Editing a nanobody against ErpA

The target is the iron-sulfur cluster insertion protein ErpA from Alphaproteobacteria.

Target sequence: MTDTNSSAPLTLSAAAAKRINAIVKAENKPELMVRLEVLGGGCSGYQYRFGFEAAFSAHEDVIIERDGARLVVDKTSLELLQGSEIDYAESLMEAGFKVNNPHATASCGCGSSFSV

Starting nanobody, numbered sequentially rather than by an antibody scheme: QVQLVESGGGLVQAGDSLRLSCAASGRTLGLIVMAWFRQAPGKEREFVAAIILFSGSTYYADSVRGRFTISKDNAKNTVNLRMNSLKSEDTAIYYCAATKWLYAGGTPTEEMFDYWGQGTQVTVSS

The predicted pose of the binder on its target:
Amino acid sequence: MTDTNSSAPLTLSAAAAKRINAIVKAENKPELMVRLEVLGGGCSGYQYRFGFEAAFSAHEDVIIERDGARLVVDKTSLELLQGSEIDYAESLMEAGFKVNNPHATASCGCGSSFSV
Amino acid sequence: QVQLVESGGGLVQAGDSLRLSCAASGRTLGLIVMAWFRQAPGKEREFVAAIILFSGSTYYADSVRGRFTISKDNAKNTVNLRMNSLKSEDTAIYYCAATKWLYAGGTPTEEMFDYWGQGTQVTVSS
């Protein structure tokens, strides 16, 4: 049961889970997971990247699971993703997976600080 | 670990079509995006087109949208760039690039790609 007072956990949408499961099946490697990393960005937002991995560190990583699909996120990235949803969609600005991060819209206007 | 080899470059006339191919070999498991960049003399390398290998989804620079088509051939581990209605400003060295990371948002930049081919020259004369 998650803490109800300050932040929601990182979630994986049904569409994203379905897409992850389809990729894992197409690769014929049931151990594959999708890794999400948050990279430092300018004042206007975060940069996110997704990769495939079969391994994780129990000490350093958290696994988010939905419908058998597994998303691996390191603890540092997870801190920056509290309250976010990982979705799958196609748009002019997205390359398939989408990160809906409420904290990214709170980035400062000062140009030099990472606001979380 | 991943080797990319471009082919199909050459000298053509404005208005012609040309097809470039990029063959990936080596440790290709986990490649997610393959792309084409180009560099004209005296200019920075610029994005042309990309394809997400697991979905077939494509993305194009505005300067080539509607004229160029990127496609993949899973049986041959090959990505192609069909270039129609070529213009003199399309003259450049065309580079194949690949990465095992899918970046969310924005126009692909060369820093996002880990593996690069040696390039193939395309020259469009008027």
């Amino acid at each position: 049961m998650t803490d109800t007072n300050s932040s929601a956990p990182l979630t994986l949408s049904a569409a994203a889970a379905k897409r992850i499961n389809a990729i894992v099946k197409a690769e014929n490697k049931p151990e594959l997971m999708v890794r999400l990393e948050v990279l430092g960005g300018g004042c206007s937002g975060y940069q996110y990247r997704f990769g495939f991995e079969a391994a994780f560190s129990a000490h350093e990583d958290v696994i988010i699971e939905r419908d058998g699909a597994r998303l691996v996120v390191d603890k540092t990235s997870l801190e920056l993703l509290q309250g976010s949803e990982i979705d799958y969609a196609e748009s002019l600005m997205e390359a398939g997976f989408k990160v809906n991060n409420p904290h990214a819209t709170a980035s400062c206007g000062c140009g030099s600080s990472f606001s979380v | 670990q991943v080797q990319l080899v471009e082919s199909g470059g050459g000298l053509v006339q404005a208005g012609d079509s040309l097809r470039l191919s990029c063959a990936a070999s080596g440790r290709t498991l986990g490649l997610i995006v393959m792309a084409w960049f180009r560099q004209a003399p005296g200019k920075e390398r610029e994005f042309v087109a990309a394809i997400i290998l697991f979905s077939g989804s494509t993305y194009y620079a505005d300067s080539v949208r509607g004229r160029f088509t990127i496609s993949k051939d899973n049986a041959k581990n090959t990505v192609n760039l069909r270039m129609n209605s070529l213009k003199s400003e399309d003259t450049a060295i065309y580079y194949c690039a690949a990465t095992k990371w899918l970046y969310a948002g924005g126009t692909p930049t060369e820093e996002m790609f880990d593996y690069w081919g040696q390039g193939t020259q395309v020259t469009v004369s008027s």

Every structure and every judgement about binding here is a computed prediction, and none has been measured.

1. In silico, F54D with Y103F should lower affinity for the target sharply. In the parent sequence, here the starting design, F54 in CDR2 lies against target R19, I23 and F52, with a backbone hydrogen bond to R19. Y103 in CDR3 rests on target L39, Q47 and R49 and hydrogen-bonds to R49. The variant has no reliable pose. Aspartate puts a charge on a largely nonpolar patch and phenylalanine lacks tyrosine's hydroxyl, so either edit could be responsible.

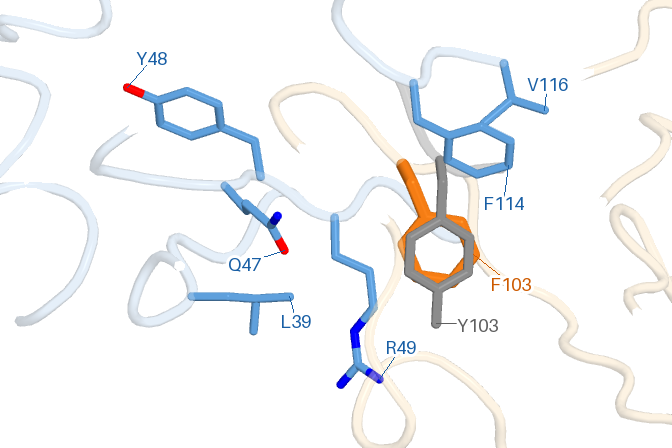
Y103F near target L39, Q47 and R49, with the old side chain gray, the new one orange and target residues blue. Each close-up shows one of several predicted models, with close polar atoms joined by dashes; some don't hold up in repeat predictions, and the text doesn't count them.

2. For Y59Q with L102W, the predicted verdict is inconsequential. Binder position 59, in CDR2, has no lasting contact as either residue. L102, in CDR3, pairs with target F50 through a backbone-to-backbone hydrogen bond, which does not require a particular side chain. Tryptophan keeps it and adds packing against target F50, G96 and F97, while the pose shifts. The extra contact brings no net gain, and the parent sequence stays.

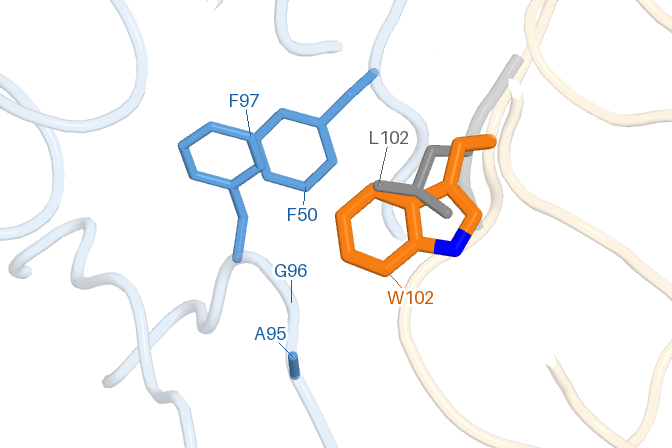
L102W beside target F50, A95, G96 and F97.

3. With G30M, Y59F and Y103R, predicted binding worsens greatly, and the model cannot place the binder with confidence. In the parent sequence, G30 in CDR1 only grazes target F52, and Y59 has no regular partner. Y103R is the natural suspect, since it replaces a ring that lies against target R49 with a second positive charge, but it is not tested alone.

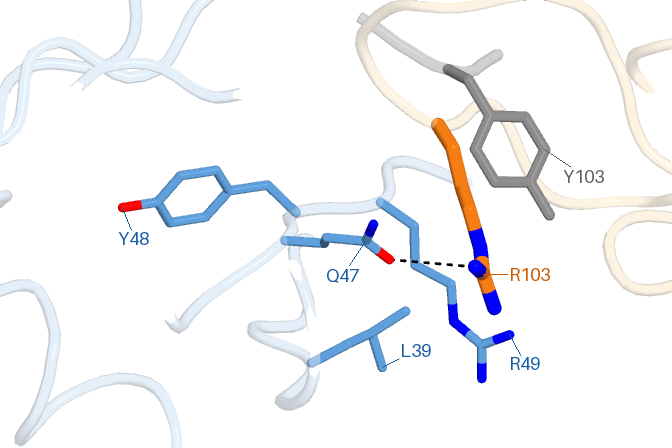
Y103R with target L39, Q47, Y48 and R49.

4. The variant carrying Y59L, K100T and L102E shows far poorer predicted binding and yields no dependable pose. Binder K100, in CDR3, had only brushed target F50 and G51, while L102 held the backbone bond to F50. Glutamate could in principle make that bond too, but its charge would sit near the target's F50 and F97 rings, where burial is costly. Losing the lysine may also matter.

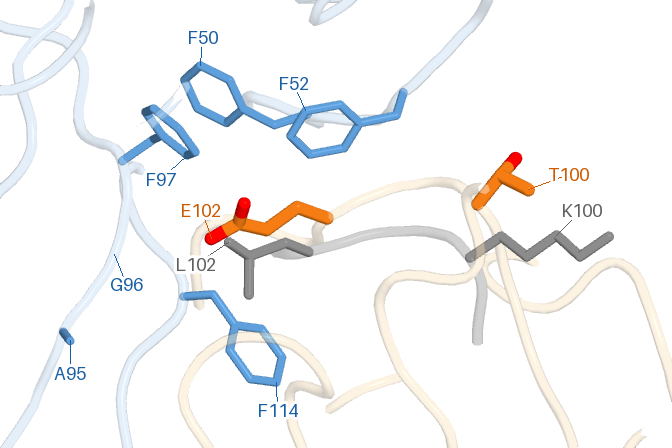
L102E and K100T near target F50, F52 and F97.

5. Given G30L, Y59T and A104D, the nanobody is expected to bind about as tightly as the parent sequence. L30 reaches target L32 and F52, whereas glycine hardly met F52, and T59 stays clear of the target. In CDR3, D104 keeps alanine's backbone pairing with target Y48, adds a hydrogen bond to that residue's backbone and packs against it. The pose shifts, and the cost of taking aspartate out of water may offset the gains. None of these edits is kept.

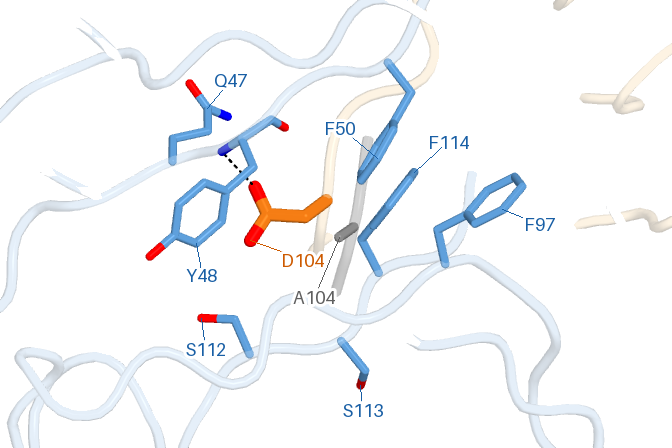
A104D alongside target Q47, Y48, F50 and F97.

6. In silico, S55Y, K100E and Y103D together should weaken binding severely. No convincing pose emerges. Binder S55, in CDR2, had sat just within reach of target R19 and Y88, where a tyrosine may be too bulky, and K100E reverses a charge at the edge of the interface. Aspartate at 103 might look like a good partner for target R49, but it gives up the ring that covered L39 and R49. The three effects cannot be separated.

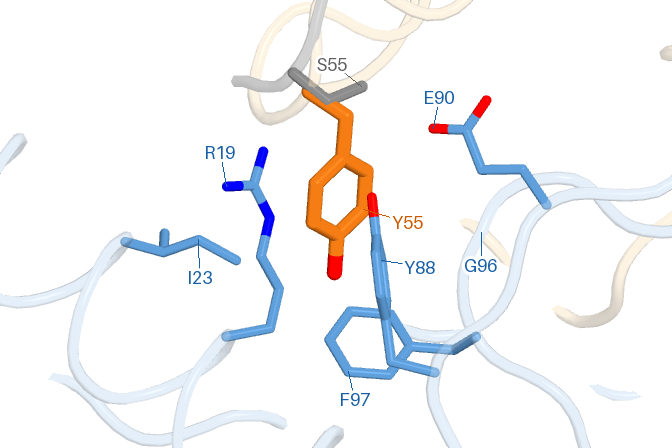
S55Y, with the variant laid onto the parent sequence's pose, near target R19, I23 and Y88.

7. Taken alone, F54I receives a computed verdict of detrimental. Phenylalanine had touched target R19, I23 and F52. Isoleucine keeps I23 and picks up E27, but loses the other packing and the backbone hydrogen bond to R19 as the pose shifts. A short, branched side chain apparently cannot span from the target's helix to its strand as the ring does.

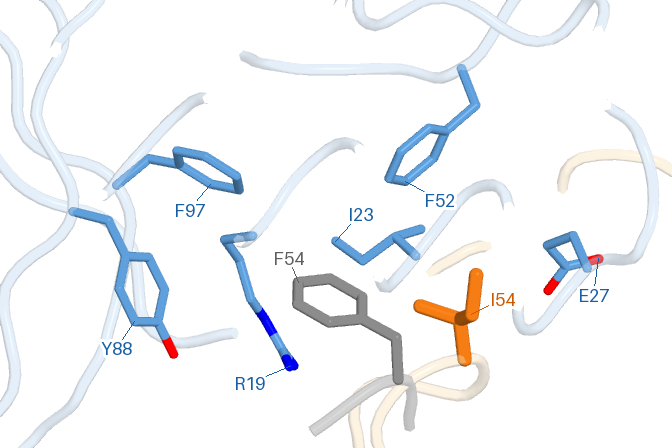
F54I among target R19, I23, E27 and F52.

8. With F54L, predicted binding worsens by a wide margin, and no trustworthy pose remains. Leucine is nonpolar and branches farther from the backbone than isoleucine, yet it too fails to replace the ring against target R19, I23 and F52. Together, these single edits suggest that the site needs a flat aromatic shape as well as hydrophobicity. The contacts do not explain why leucine fares worse.

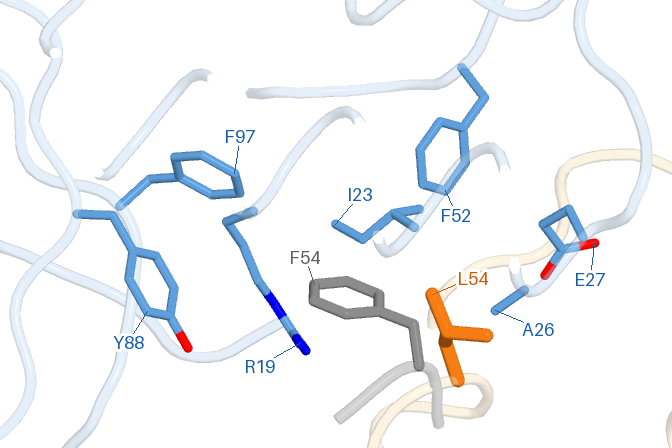
F54L near target R19, I23, F52 and F97.

9. The A104I, G106V and T107P variant shows better predicted binding. All three edits lie in CDR3. I104 retains the backbone bond to target Y48 and now nestles against Y48, F50 and F97, an aromatic cluster well suited to a larger nonpolar side chain. V106 gains contact with target Q47 as binder Y103 loses it, and P107 lightly meets target F114. Valine and proline may also stiffen the loop. The credit belongs to the group, and all three enter the parent sequence.

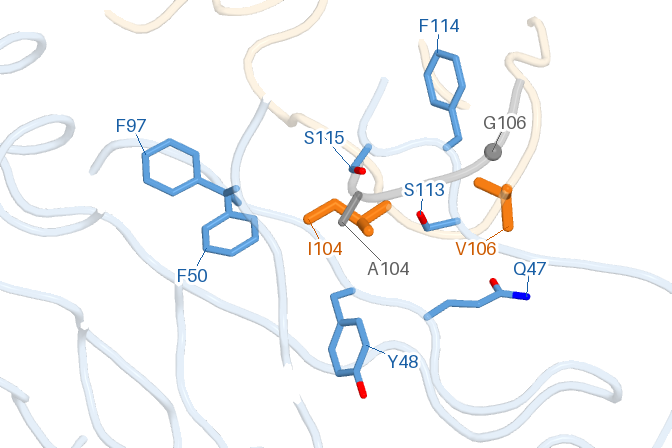
A104I and G106V with target Q47, Y48, F50 and F97.

10. With W101Y, the nanobody is expected to bind much more loosely, and its position on the target becomes uncertain. W101, in CDR3, lies across target E37, R49, F50 and G51. Glycine has no side chain, so G51 leaves a flat stretch of strand that a broad indole can cover. Tyrosine's smaller ring probably covers too little, which shows how costly even an aromatic-for-aromatic edit can be.

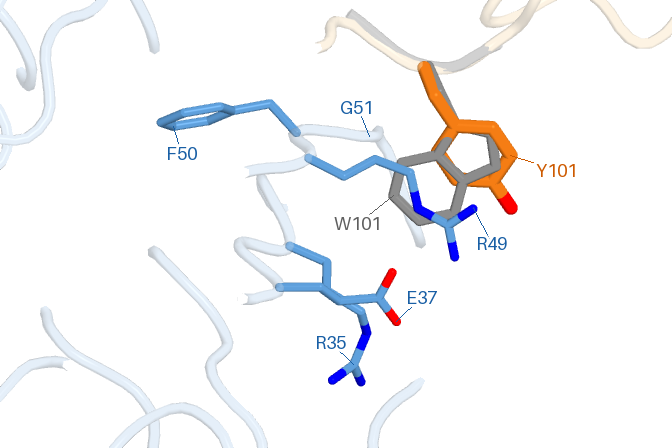
W101Y over target R35, E37, R49, F50 and G51.

11. In silico, P108I with M112L should raise affinity. Binder P108, in CDR3, had touched only target F114. Isoleucine packs along target S112, S113 and F114 and forms a backbone-to-backbone hydrogen bond with S112. Proline has no amide hydrogen to donate, so replacing it plausibly allows this pairing. Binder L112 just reaches F114, where methionine had no stable contact, and binder G105 gains a backbone hydrogen bond to target Q47. The contacts point toward P108I without isolating it, and both edits are carried forward.

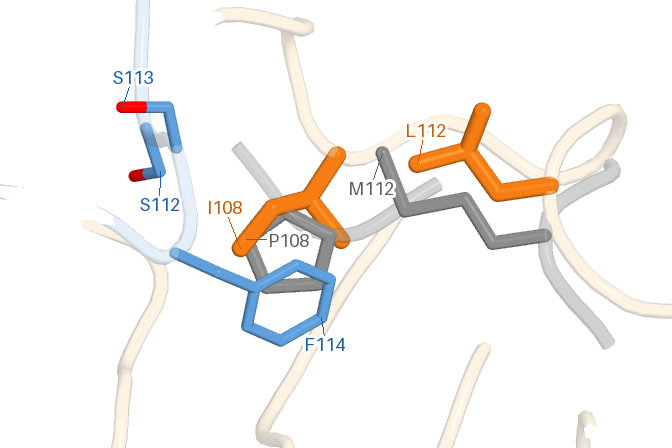
P108I and M112L beside target S112, S113 and F114.

12. For V33M, Y103V and I104W, the computed verdict is strongly detrimental. In CDR1, M33 loses valine's contact with target F114. V103 only skims target Y48 and R49, giving up tyrosine's L39 packing and R49 hydrogen bond. W104 keeps the backbone bond to Y48, but its side chain lies on target G96, F97 and K98 instead of Y48, F50 and S115. Binder F54 gains packing on target R19, while binder A50, Y59 and L102 all lose F114. Between them, the edits seem to dislodge the target's C-terminal tail.

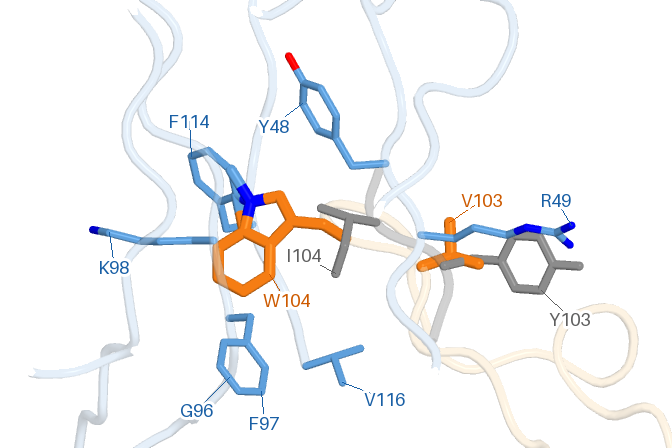
I104W and Y103V near target Y48, R49, F97 and F114.

13. With I32Y and I104L, predicted binding worsens greatly. Binder I32, in CDR1, sits on target G51 and F52, whereas tyrosine trades G51 for F50. L104 keeps the backbone bond and the packing on target Y48 and F50 but loses S115. New contacts from binder F47 to target S112 and from binder F54 to target R19 do not compensate. Tyrosine may be too large for the close fit over G51, though this step alone cannot assign the loss.

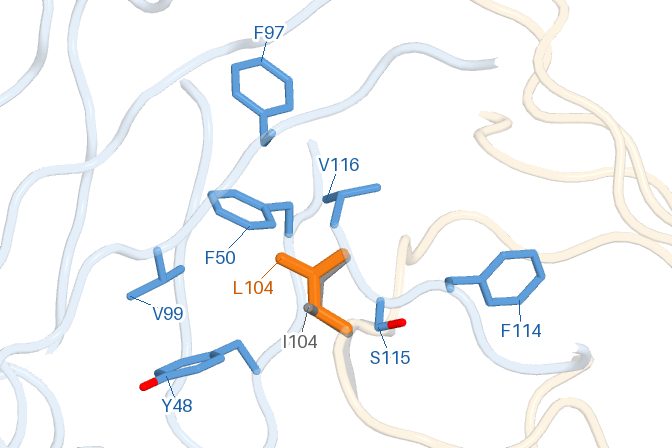
I104L with target Y48, F50, F97 and S115.

14. The I104L and V106L variant shows essentially unchanged predicted binding. L104 reproduces isoleucine's contacts with target Y48, F50 and S115, L106 still rests on target Q47, and binder Y59 gains a hydrogen bond to target E94. Both positions appear to accept a similar aliphatic side chain, which makes I32Y the likelier cause of the loss in step 13. The parent sequence is retained.

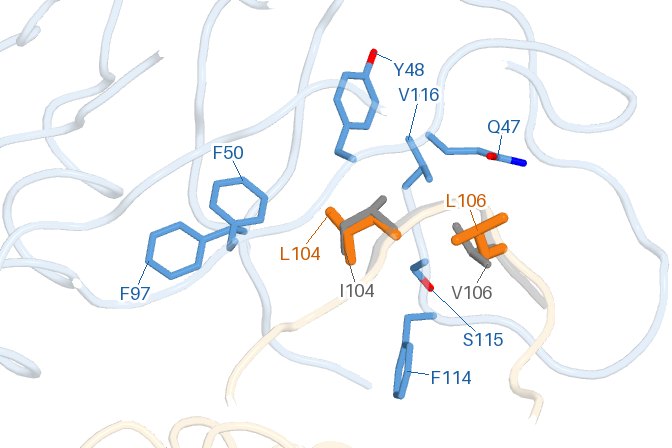
I104L and V106L near target Q47, Y48, F50 and S115.

15. With Y59W and Y103L, the nanobody is expected to bind far more loosely, and no credible pose is found. Binder Y59, uninvolved at the start, now packs on target F114 and hydrogen-bonds to its backbone, so tryptophan could disturb a real contact. Leucine at 103 has no polar group to preserve the bond to target R49. Every replacement of Y103 so far accompanies a large loss, though always alongside other edits.

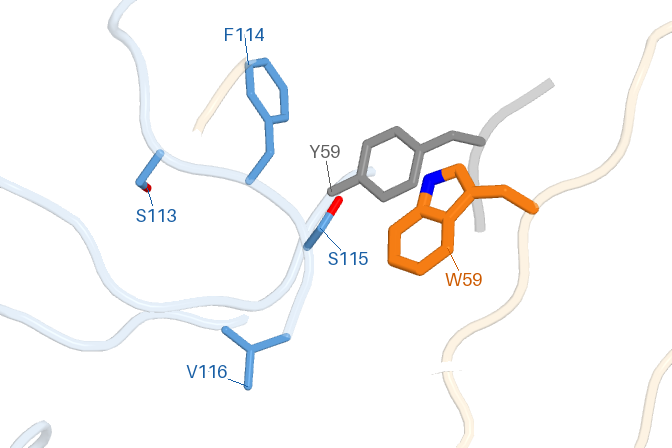
Y59W beside target S113, F114, S115 and V116.

16. In silico, L29W should increase affinity. In CDR1, leucine had rested on target E27 and K29. Tryptophan keeps K29 and exchanges the acidic E27 for nonpolar target L32. An indole can lie along a lysine's hydrocarbon chain and interact favorably with its charge, which may explain the gain. Elsewhere, binder Y59 picks up a hydrogen bond to the backbone of target S115. L29W joins the parent sequence.

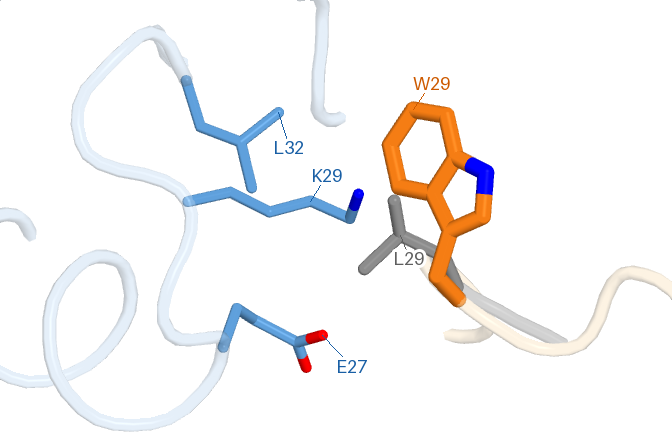
L29W with target E27, K29 and L32.

17. With I52M and L102V, predicted binding worsens. In CDR2, binder I52 had packed on target F114, and methionine meets S115 instead. V102 keeps the backbone bond to target F50 and the contact with F114, and adds V116. Binder F54 swaps target F97 for E27, binder S57 loses its hydrogen bond to the backbone of target A95, and binder I108 loses target S113. These scattered changes suggest a poorer fit around the tail, and neither edit is kept.

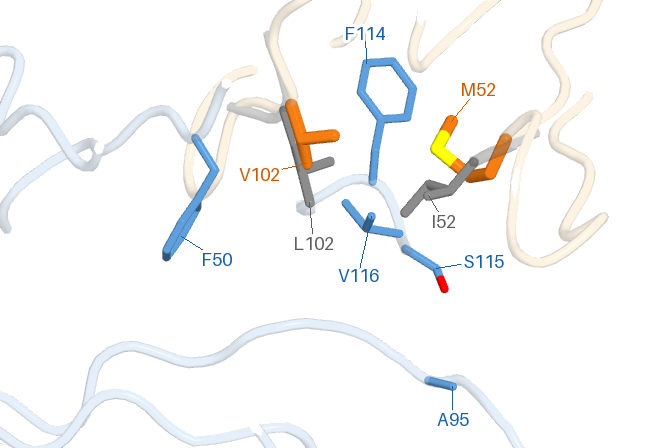
L102V and I52M near target F50, F114, S115 and V116.

The best design is the one from step 16, carrying L29W, A104I, G106V, T107P, P108I and M112L. It is predicted to bind far better than the starting nanobody, with a confidently modelled interface.

Final sequence: QVQLVESGGGLVQAGDSLRLSCAASGRTWGLIVMAWFRQAPGKEREFVAAIILFSGSTYYADSVRGRFTISKDNAKNTVNLRMNSLKSEDTAIYYCAATKWLYIGVPITEELFDYWGQGTQVTVSS

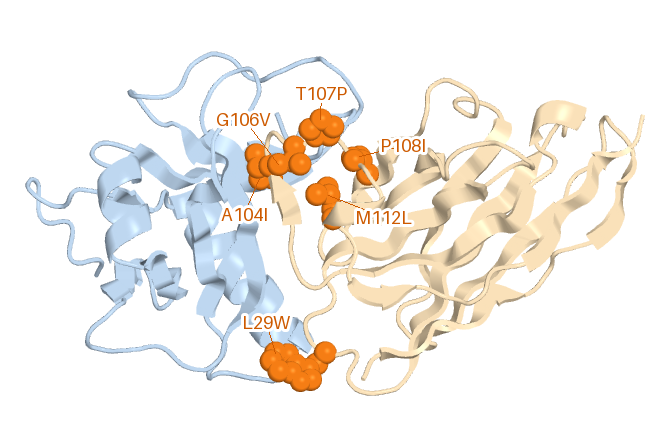
The final complex, with the target pale blue, the binder pale orange and the side chains that differ from the start as orange spheres.

The predictions favor a binder whose CDR3 runs along the target's strand, with positions 102 and 104 pairing backbone to backbone with target F50 and Y48. Around that pairing, they favor tryptophan at binder 101 over target R49 to G51, tyrosine at 103 against target L39 and R49, isoleucine or leucine at 104 against target Y48 and F50, and valine or leucine at 106 against target Q47. Outside CDR3, they favor phenylalanine at 54 beside target R19 and I23, tryptophan at 29 against target K29 and L32, and a compact isoleucine at 32 over target G51.

The target's tail offers a second hold. In the best model, binder I108 pairs with the backbone of target S112, and target F114 is surrounded by binder V33, A50, I52, Y59, L102 and I108, a mostly nonpolar set worth preserving.

The clearest edits to avoid, each tested alone, are an aliphatic side chain at binder 54 and the smaller tyrosine ring at 101. Combined edits also caution against replacing Y103 or K100, putting a charge at 102, enlarging 32, placing tryptophan at 104, or disturbing the residues around target F114. Added contacts alone do not guarantee better predicted binding.